Biochemist: The target is a Trp operon repressor homolog from Shewanella, with this sequence: MKANWDSVVEKILIHSNEKELSVLMALLLTEDERAAIAGRMKVFQLLLDSELSQRQIASEYQVSIATITRCSNYLKNMSTEHRERVRQILCHQSL

The starting minibinder is: GPEKEFIEKLKSSNDPFEMVKITSEFAKENGASVELLEEAKEIVRPFIKKEFRELMKGIPDDEEGQALALAALLELAQPVRELAKLIKKVAKNQ

This is the structural model for those sequences.
Amino acid sequence: MKANWDSVVEKILIHSNEKELSVLMALLLTEDERAAIAGRMKVFQLLLDSELSQRQIASEYQVSIATITRCSNYLKNMSTEHRERVRQILCHQSL
Amino acid sequence: GPEKEFIEKLKSSNDPFEMVKITSEFAKENGASVELLEEAKEIVRPFIKKEFRELMKGIPDDEEGQALALAALLELAQPVRELAKLIKKVAKNQ
Repeated sequence: MKANWDSVVEKILIHSNEKELSVLMALLLTEDERAAIAGRMKVFQLLLDSELSQRQIASEYQVSIATITRCSNYLKNMSTEHRERVRQILCHQSL
Repeated sequence: GPEKEFIEKLKSSNDPFEMVKITSEFAKENGASVELLEEAKEIVRPFIKKEFRELMKGIPDDEEGQALALAALLELAQPVRELAKLIKKVAKNQ
């Protein structure tokens, strides 16, 4: 069953400061789930926009090789156009 | 007037991150009420929803896809957070 992201989108856009967003994330996710998500987010960013090898990512960011491999395969299965759009979103400079 | 031109410029932008820059520059150069900045924030929100839906077309619903979706959404929502900060700043100075 496909996850319904519309309600998640609305809640994140309503809670527009760090404190409110932190409370929301703590209500929706356990500590272990937040850590896993943060790890995968970082892996996607590094795979898309860095010179680090997968082994270097695992060592420097303490993420398992298995997680990095799954994320890498995920990106390889995207079209080039889609991957570039993801890179633009995930790796843009902060405002 | 200059506020109407600002709103039209904002609506014609295709990039929510550019919308924040446009809003910040306008507020710096012309001043902006809390009400105008709230309007700008409401213009940005549906655009982010549209961008997120387009980005997630074809993304599988598995653990990696869900992490990617959340990562993308948190980054796409940054313009709303920045506008909220600007609104707070303006409200404190009134």

Structural biologist: All the structures and changes in binding here are computed predictions, not measurements.

Biochemist: The first step changes the binder's valine 80 to alanine and arginine 81 to valine. Is that an improvement?

Structural biologist: No, it is predicted to be a step backward, so the starting design stays. In helix 4, Arg81 rests against the target's Ser16, while Val80 grazes Leu13 and Ser16. The variant cannot be placed reliably on the target, so its contacts offer no explanation.

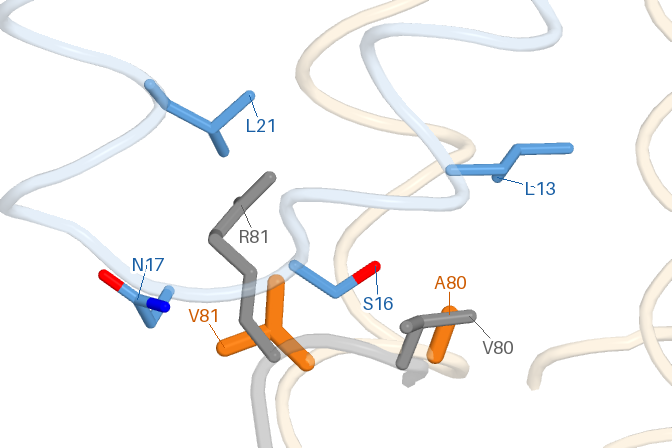
Valine 80 to alanine and arginine 81 to valine, with old side chains gray, new ones orange, and target Leu13, Ser16, Asn17 and Leu21 blue. The close-ups each come from a single predicted structure, whose polar contacts are dashed; the description keeps to bonds found in a majority of the models.

Biochemist: Gain, loss or no change from arginine 45 to lysine with alanine 84 to serine?

Structural biologist: No real change is predicted, and neither is kept. In helix 3, Lys45 still meets the target's Leu13 but lacks arginine's hydrogen bond to its backbone. In helix 4, the new hydroxyl of Ser84 allows a hydrogen bond to target Ser16. The effects may cancel.

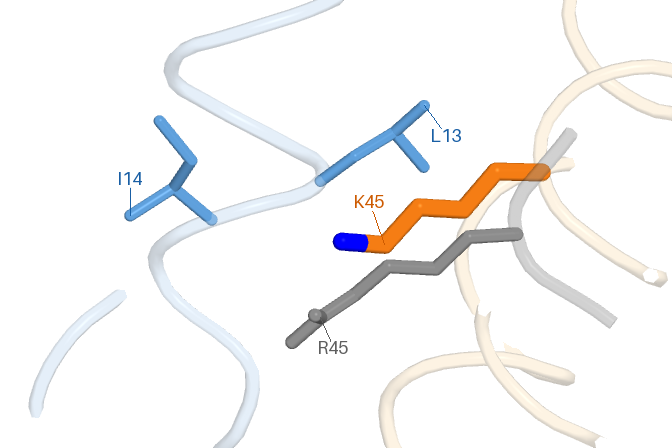
Arginine 45 to lysine, beside target Leu13 and Ile14.

Biochemist: With lysine 41 to threonine and aspartate 61 to glutamine, does the binder become less sticky?

Structural biologist: No, it is modelled as about equally sticky, so the start stands. Position 41, in helix 3, has no lasting target contact either way. Loop residue 61 trades contact with the target's Lys2 for a faint brush with Trp5.

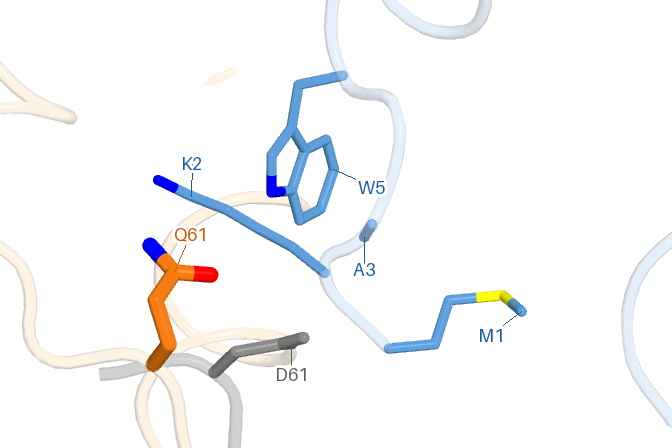
Aspartate 61 to glutamine, near target Lys2 and Trp5.

Biochemist: What do phenylalanine 17 to tryptophan, isoleucine 48 to methionine and glutamate 82 to aspartate do to affinity?

Structural biologist: They reduce predicted affinity sharply and are dropped. Phe17, in helix 2, lies against the target's His92 and Leu95, Ile48 in helix 3 against its Leu13, and Glu82 in helix 4 against its Leu95. The variant has no trustworthy bound structure, and the blame cannot be divided.

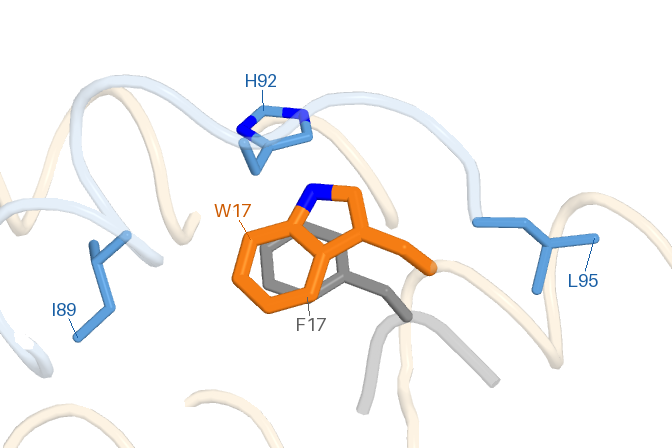
Phenylalanine 17 to tryptophan, with target Ile89, His92 and Leu95.

Biochemist: Does valine 20 to leucine with alanine 69 to valine bind more tightly than the best design so far?

Structural biologist: No, predicted binding is weaker, and both are discarded. Position 20, in helix 2, loses its hold on the target's Leu95. In helix 4, Val69 still touches target Trp5, but nearby Leu73 leaves target Val8. The extra bulk may disturb a close fit.

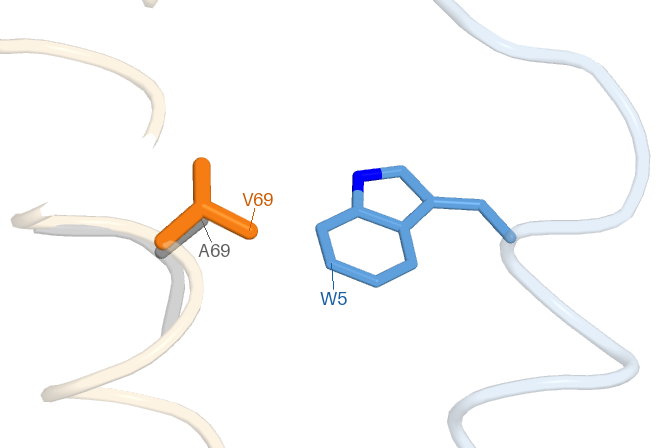
Alanine 69 to valine, next to target Trp5.

Biochemist: Up, down or flat: how do proline 60 to valine and alanine 69 to phenylalanine affect binding?

Structural biologist: Down, in the prediction, so neither stays. Pro60, in the loop, leans on the target's Tyr74, and Ala69 on its Trp5. The new arrangement is uncertain. Both enlargements of Ala69 accompany losses, which suggests limited room, though neither comes alone.

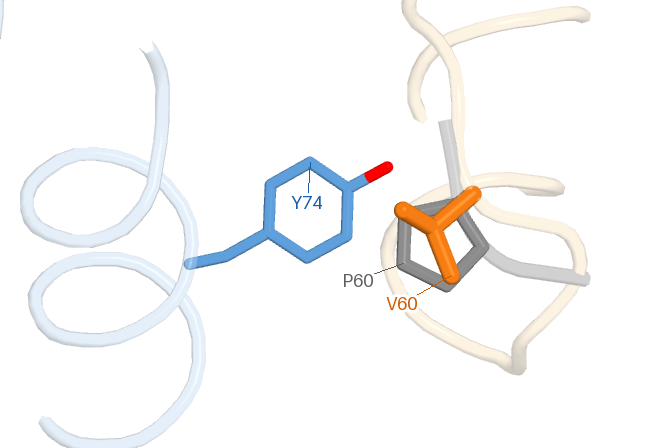
Proline 60 to valine, beside target Tyr74.

Biochemist: Are lysine 49 to alanine, leucine 55 to alanine and leucine 68 to phenylalanine an improvement?

Structural biologist: No, they are a large predicted step backward and are rejected. In helix 3, Lys49 touches the target's Leu13, while Leu55 meets its Ile89 and makes a backbone hydrogen bond to its His82. Leu68, in helix 4, nestles among target Phe44, Tyr74 and Leu90. The alanines may remove useful surface, or the rigid ring may fit poorly, but no dependable structure settles it.

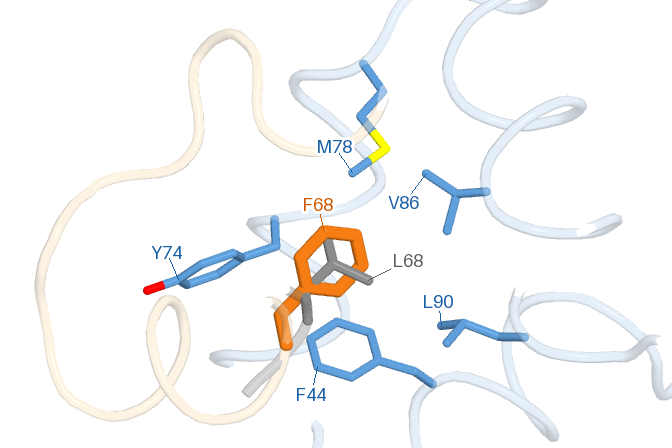
Leucine 68 to phenylalanine, among target Phe44, Tyr74, Met78, Val86 and Leu90.

Biochemist: Gain, loss or no change from glutamate 54 to phenylalanine, alanine 71 to isoleucine and alanine 72 to leucine?

Structural biologist: A predicted gain, and all three are carried forward. In helix 3, Glu54 has no stable partner, whereas Phe54 lies along the target's Glu81 and His82, with a backbone hydrogen bond to the latter. In helix 4, Ile71 keeps target Met41 and adds Ile37. Ala72 hardly reaches target Ile89 and Leu90, but Leu72 settles against both and Val86. Filling hydrophobic space probably outweighs the contacts lost elsewhere, though no single substitution can take the credit.

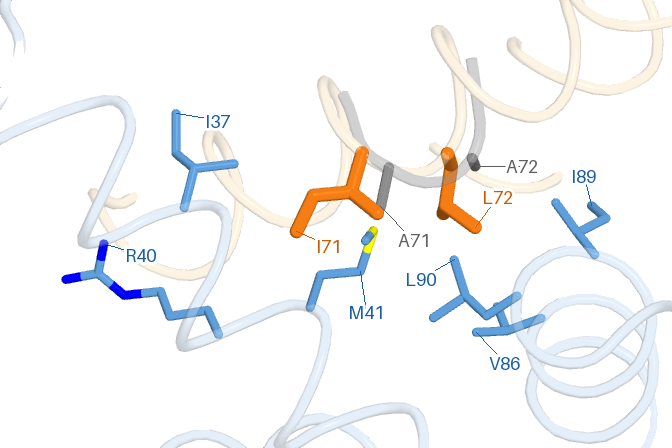
Alanine 71 to isoleucine and alanine 72 to leucine, with target Ile37, Met41, Val86, Ile89 and Leu90.

Biochemist: With glutamate 64 to methionine and leucine 70 to valine, does this new design become less sticky?

Structural biologist: No, it is expected to be about as sticky, and neither helix 4 substitution is adopted. Met64 gives up a salt bridge to the target's Arg40 but spreads onto its Phe44 and Cys71, perhaps an even exchange. Val70 keeps target Trp5 and swaps Met25 for Ile37.

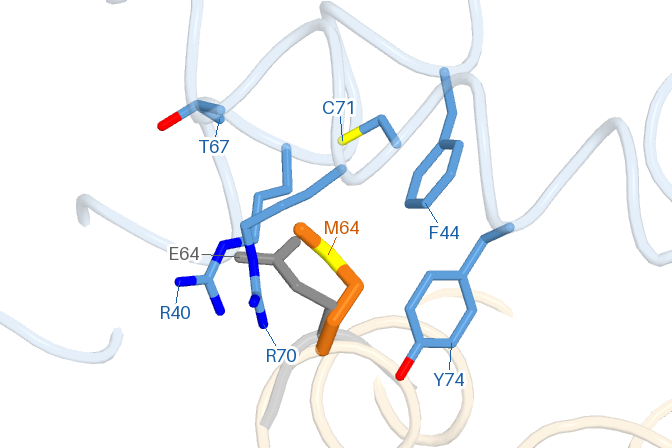
Glutamate 64 to methionine, amid target Arg40, Phe44, Arg70, Cys71 and Tyr74.

Biochemist: What do proline 60 to glutamate and aspartate 62 to threonine do to affinity?

Structural biologist: They raise predicted affinity, and both join the best design so far. In the loop, Glu60 stays against the target's Tyr74 and adds a backbone hydrogen bond to it, while binder residues 62 and 65 lose their bonds to that tyrosine. Leu68 gains contact with target Tyr74 and Met78, and Ile71 with target Phe44. The loop may let helix 4 seat better. Removing proline is no guarantee, since the earlier variant containing Val60 fares worse.

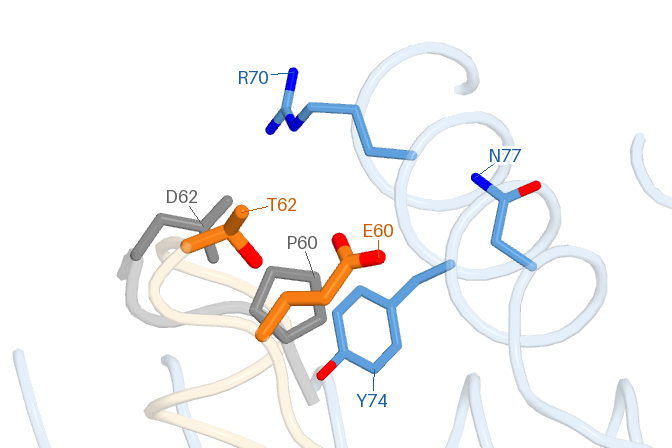
Proline 60 to glutamate and aspartate 62 to threonine, near target Arg70, Tyr74 and Asn77.

Biochemist: Does valine 20 to glutamine with isoleucine 71 to histidine bind more tightly?

Structural biologist: No, modelled binding is weaker, so Val20 and Ile71 remain. Gln20 lets go of the target's Leu95. His71 keeps target Met41 and reaches Leu90, but abandons Ile37 and Phe44. Polar side chains plausibly suit these greasy sites less well.

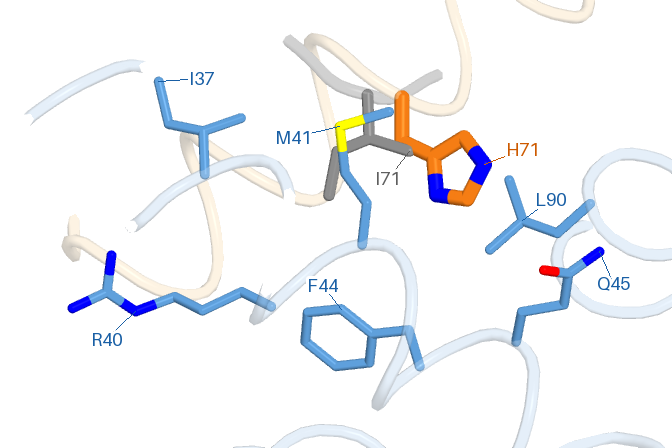
Isoleucine 71 to histidine, among target Ile37, Met41, Phe44 and Leu90.

Biochemist: Up, down or flat for lysine 21 to histidine, isoleucine 48 to valine and leucine 55 to glutamate?

Structural biologist: Predicted binding goes far down, and none is kept. In helix 2, residue 21 loses only glancing contact with the target's His92 and Ser94. Val48 still meets target Leu13, while Ile71 parts from target Phe44. Glu55 lies against target Arg85 and now Ile89, without a salt bridge. An unpaired charge there may be costly, but the contacts hardly explain so large a fall.

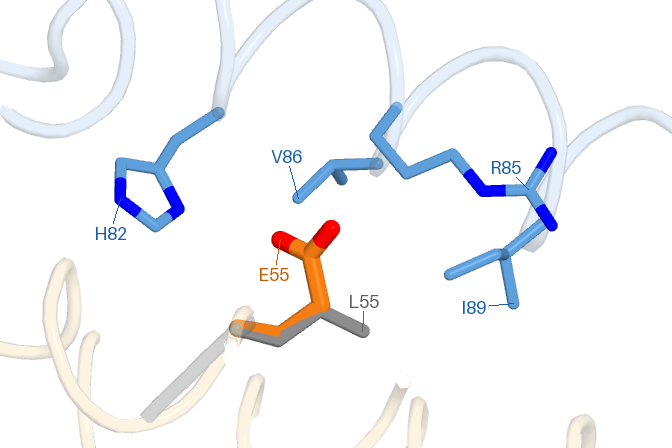
Leucine 55 to glutamate, beside target His82, Arg85, Val86 and Ile89.

Biochemist: Do phenylalanine 54 to arginine, leucine 73 to phenylalanine and arginine 81 to glutamate improve on the best design so far?

Structural biologist: No, the prediction is a major setback, and they are dropped. Beforehand, Phe54 covers the target's Glu81, His82 and Arg85, Leu73 its Ile12 and Leu13, and binder Arg81 its Asn17 and Glu18. The substitutions could put like charges beside target Arg85 and Glu18, but without a credible bound model that is conjecture.

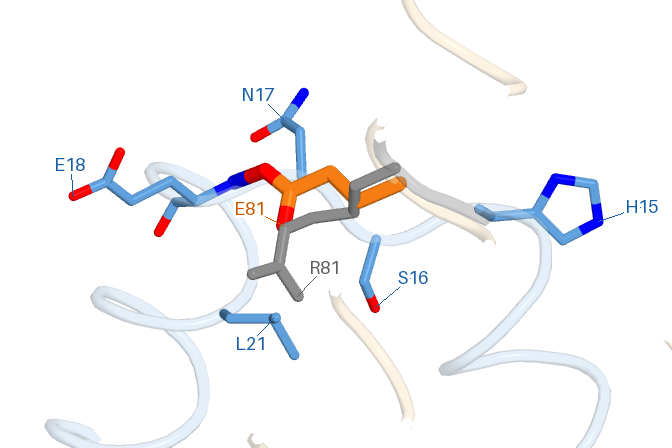
Arginine 81 to glutamate, near target Ser16, Asn17 and Glu18.

Biochemist: Gain, loss or no change from lysine 49 to serine, leucine 55 to phenylalanine and glutamine 78 to glutamate?

Structural biologist: A large predicted loss, so nothing carries over. Ser49 cannot keep lysine's salt bridge to the target's Glu10, and residue 78, in helix 4, loses its light touch on target Leu95. Phe55 extends beyond target Arg85 to Val86 and Ile89, but more contact need not mean a better fit. The missing charge pair may contribute.

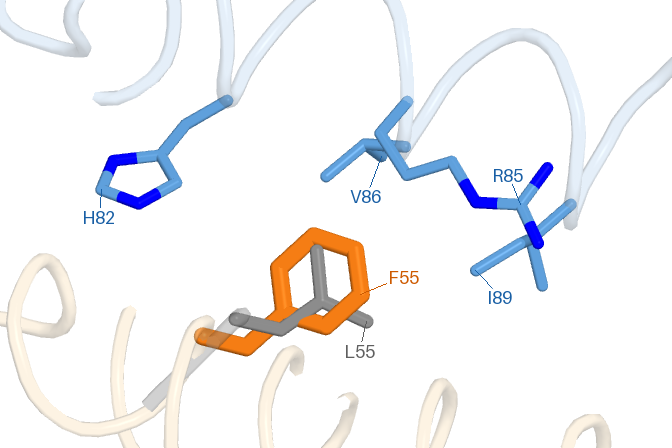
Leucine 55 to phenylalanine, with target His82, Arg85, Val86 and Ile89.

Biochemist: With lysine 57 to serine and threonine 62 to tyrosine, does the binder become less sticky?

Structural biologist: Yes, it is computed to be less sticky, and both are set aside. Marginal contacts become firmer: Ser57, in helix 3, hydrogen bonds to the target's His82, and Tyr62 rests on its Tyr74. However, Ile71 again separates from target Phe44. That may matter, though the contacts give no clear explanation.

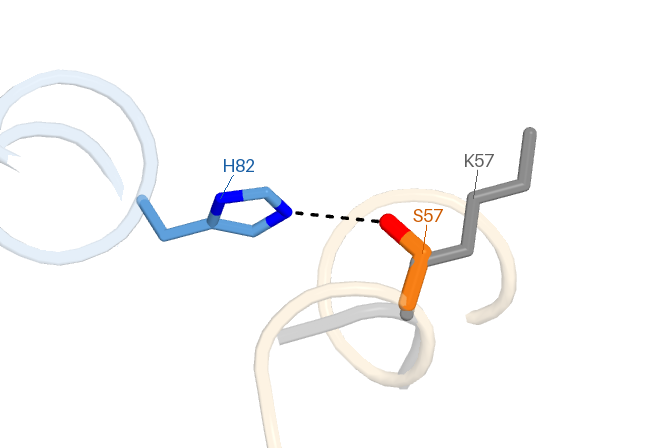
Lysine 57 to serine, next to target His82.

Biochemist: What do glutamate 75 to phenylalanine and alanine 84 to glutamine do to affinity?

Structural biologist: They raise it in the prediction, and both are kept. In helix 4, Glu75 holds a charge against the target's hydrophobic Met41 and Ile89. Phe75 offers them a nonpolar ring and also reaches target Leu90. Gln84 loses alanine's contact with target Ser16. The ring is a plausible chemical match, but this step alone cannot separate the two effects.

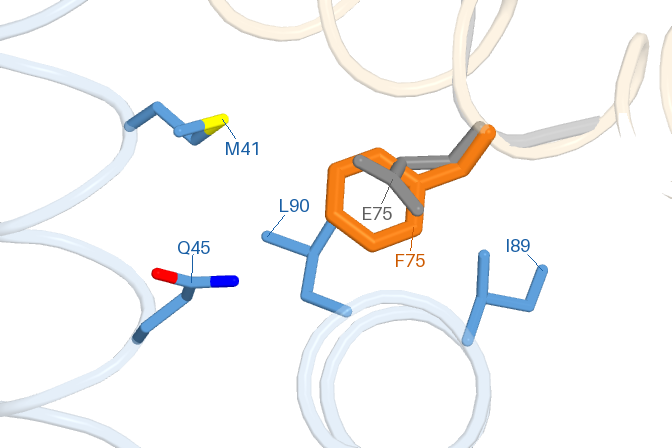
Glutamate 75 to phenylalanine, among target Met41, Gln45, Ile89 and Leu90.

Biochemist: Does leucine 73 to methionine with alanine 77 to phenylalanine bind more tightly than that?

Structural biologist: No, predicted binding is weaker, so neither stays. In helix 4, Met73 leaves the target's Leu13 and adds Trp5, Val8 and Val9, while Phe77 spreads from target Ile12 onto Val9 and Leu13. Meanwhile Arg45 loses its hydrogen bond to the backbone of target Ile14, and Ile48 loses target Leu13. The added bulk may displace the binder's helix 3.

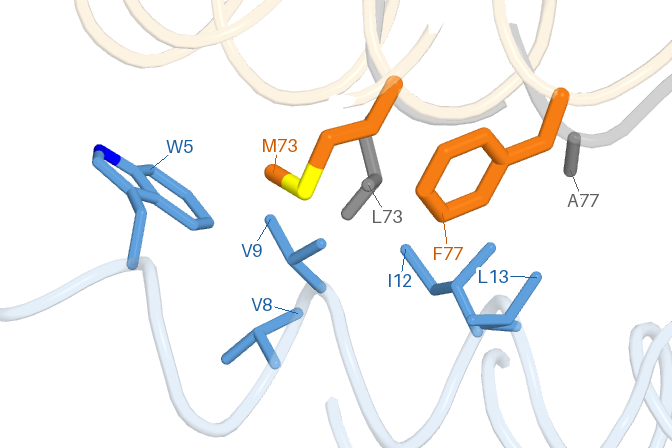
Leucine 73 to methionine and alanine 77 to phenylalanine, with target Trp5, Val8, Val9, Ile12 and Leu13.

Biochemist: Up, down or flat for valine 20 to phenylalanine and phenylalanine 75 to valine?

Structural biologist: Down, by the prediction, and both are rejected. Phe20 maintains contact with the target's Leu95, but Val75 reaches only its Ile89, giving up Met41 and Leu90. Position 75 seems to need size as well as hydrophobicity, although the substitution at 20 may share the blame.

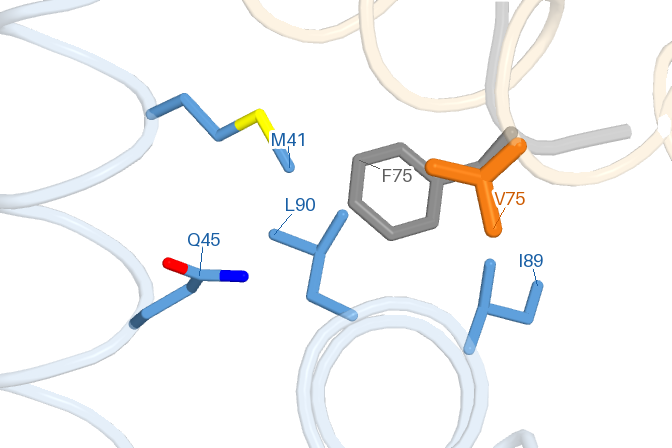
Phenylalanine 75 to valine, near target Met41, Gln45, Ile89 and Leu90.

Biochemist: Which design is best overall?

Structural biologist: The one carrying Phe54, Glu60, Thr62, Ile71, Leu72, Phe75 and Gln84. It is predicted to bind far better than the start, and its interface is modelled with confidence. Its sequence is: GPEKEFIEKLKSSNDPFEMVKITSEFAKENGASVELLEEAKEIVRPFIKKEFRFLMKGIEDTEEGQALALILLLFLAQPVRELQKLIKKVAKNQ

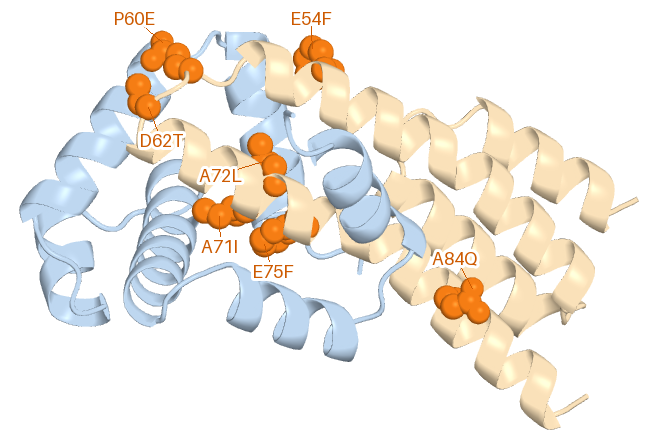
The whole final complex, with the target pale blue, the binder pale orange and side chains that differ from the start as orange spheres.

Biochemist: What does this target want from a binder?

Structural biologist: The predictions favor a well-filled hydrophobic face on helix 4. Aliphatic side chains at 68, 71 and 72 and an aromatic ring at 75 cover the target's Ile37, Met41, Phe44, Val86, Ile89 and Leu90. Alongside, they favor phenylalanine at 54 against target His82, and a loop whose backbone at 60 hydrogen bonds to target Tyr74. The binder's nonpolar Ile48, Phe52 and Leu73 gather around target Leu13, and its Phe17 and Val20 meet target Leu95.

Complementary charges complete the modelled interface: binder Asp15 and Glu51 pair with the target's Arg85, Glu63 with its Arg40, Glu64 with its Arg70, and Lys49 with its Glu10.

The predictions disfavor variants with extra bulk at 69, 73 or 77, histidine at 71, valine at 75, or replacements for Val20, Ile48, Lys49, Leu55 or Arg81. Those substitutions come in groups, so each warning is tentative. Overall, the favored designs fill the target's hydrophobic surface where binder side chains are too short or charged, while leaving neighboring close fits undisturbed.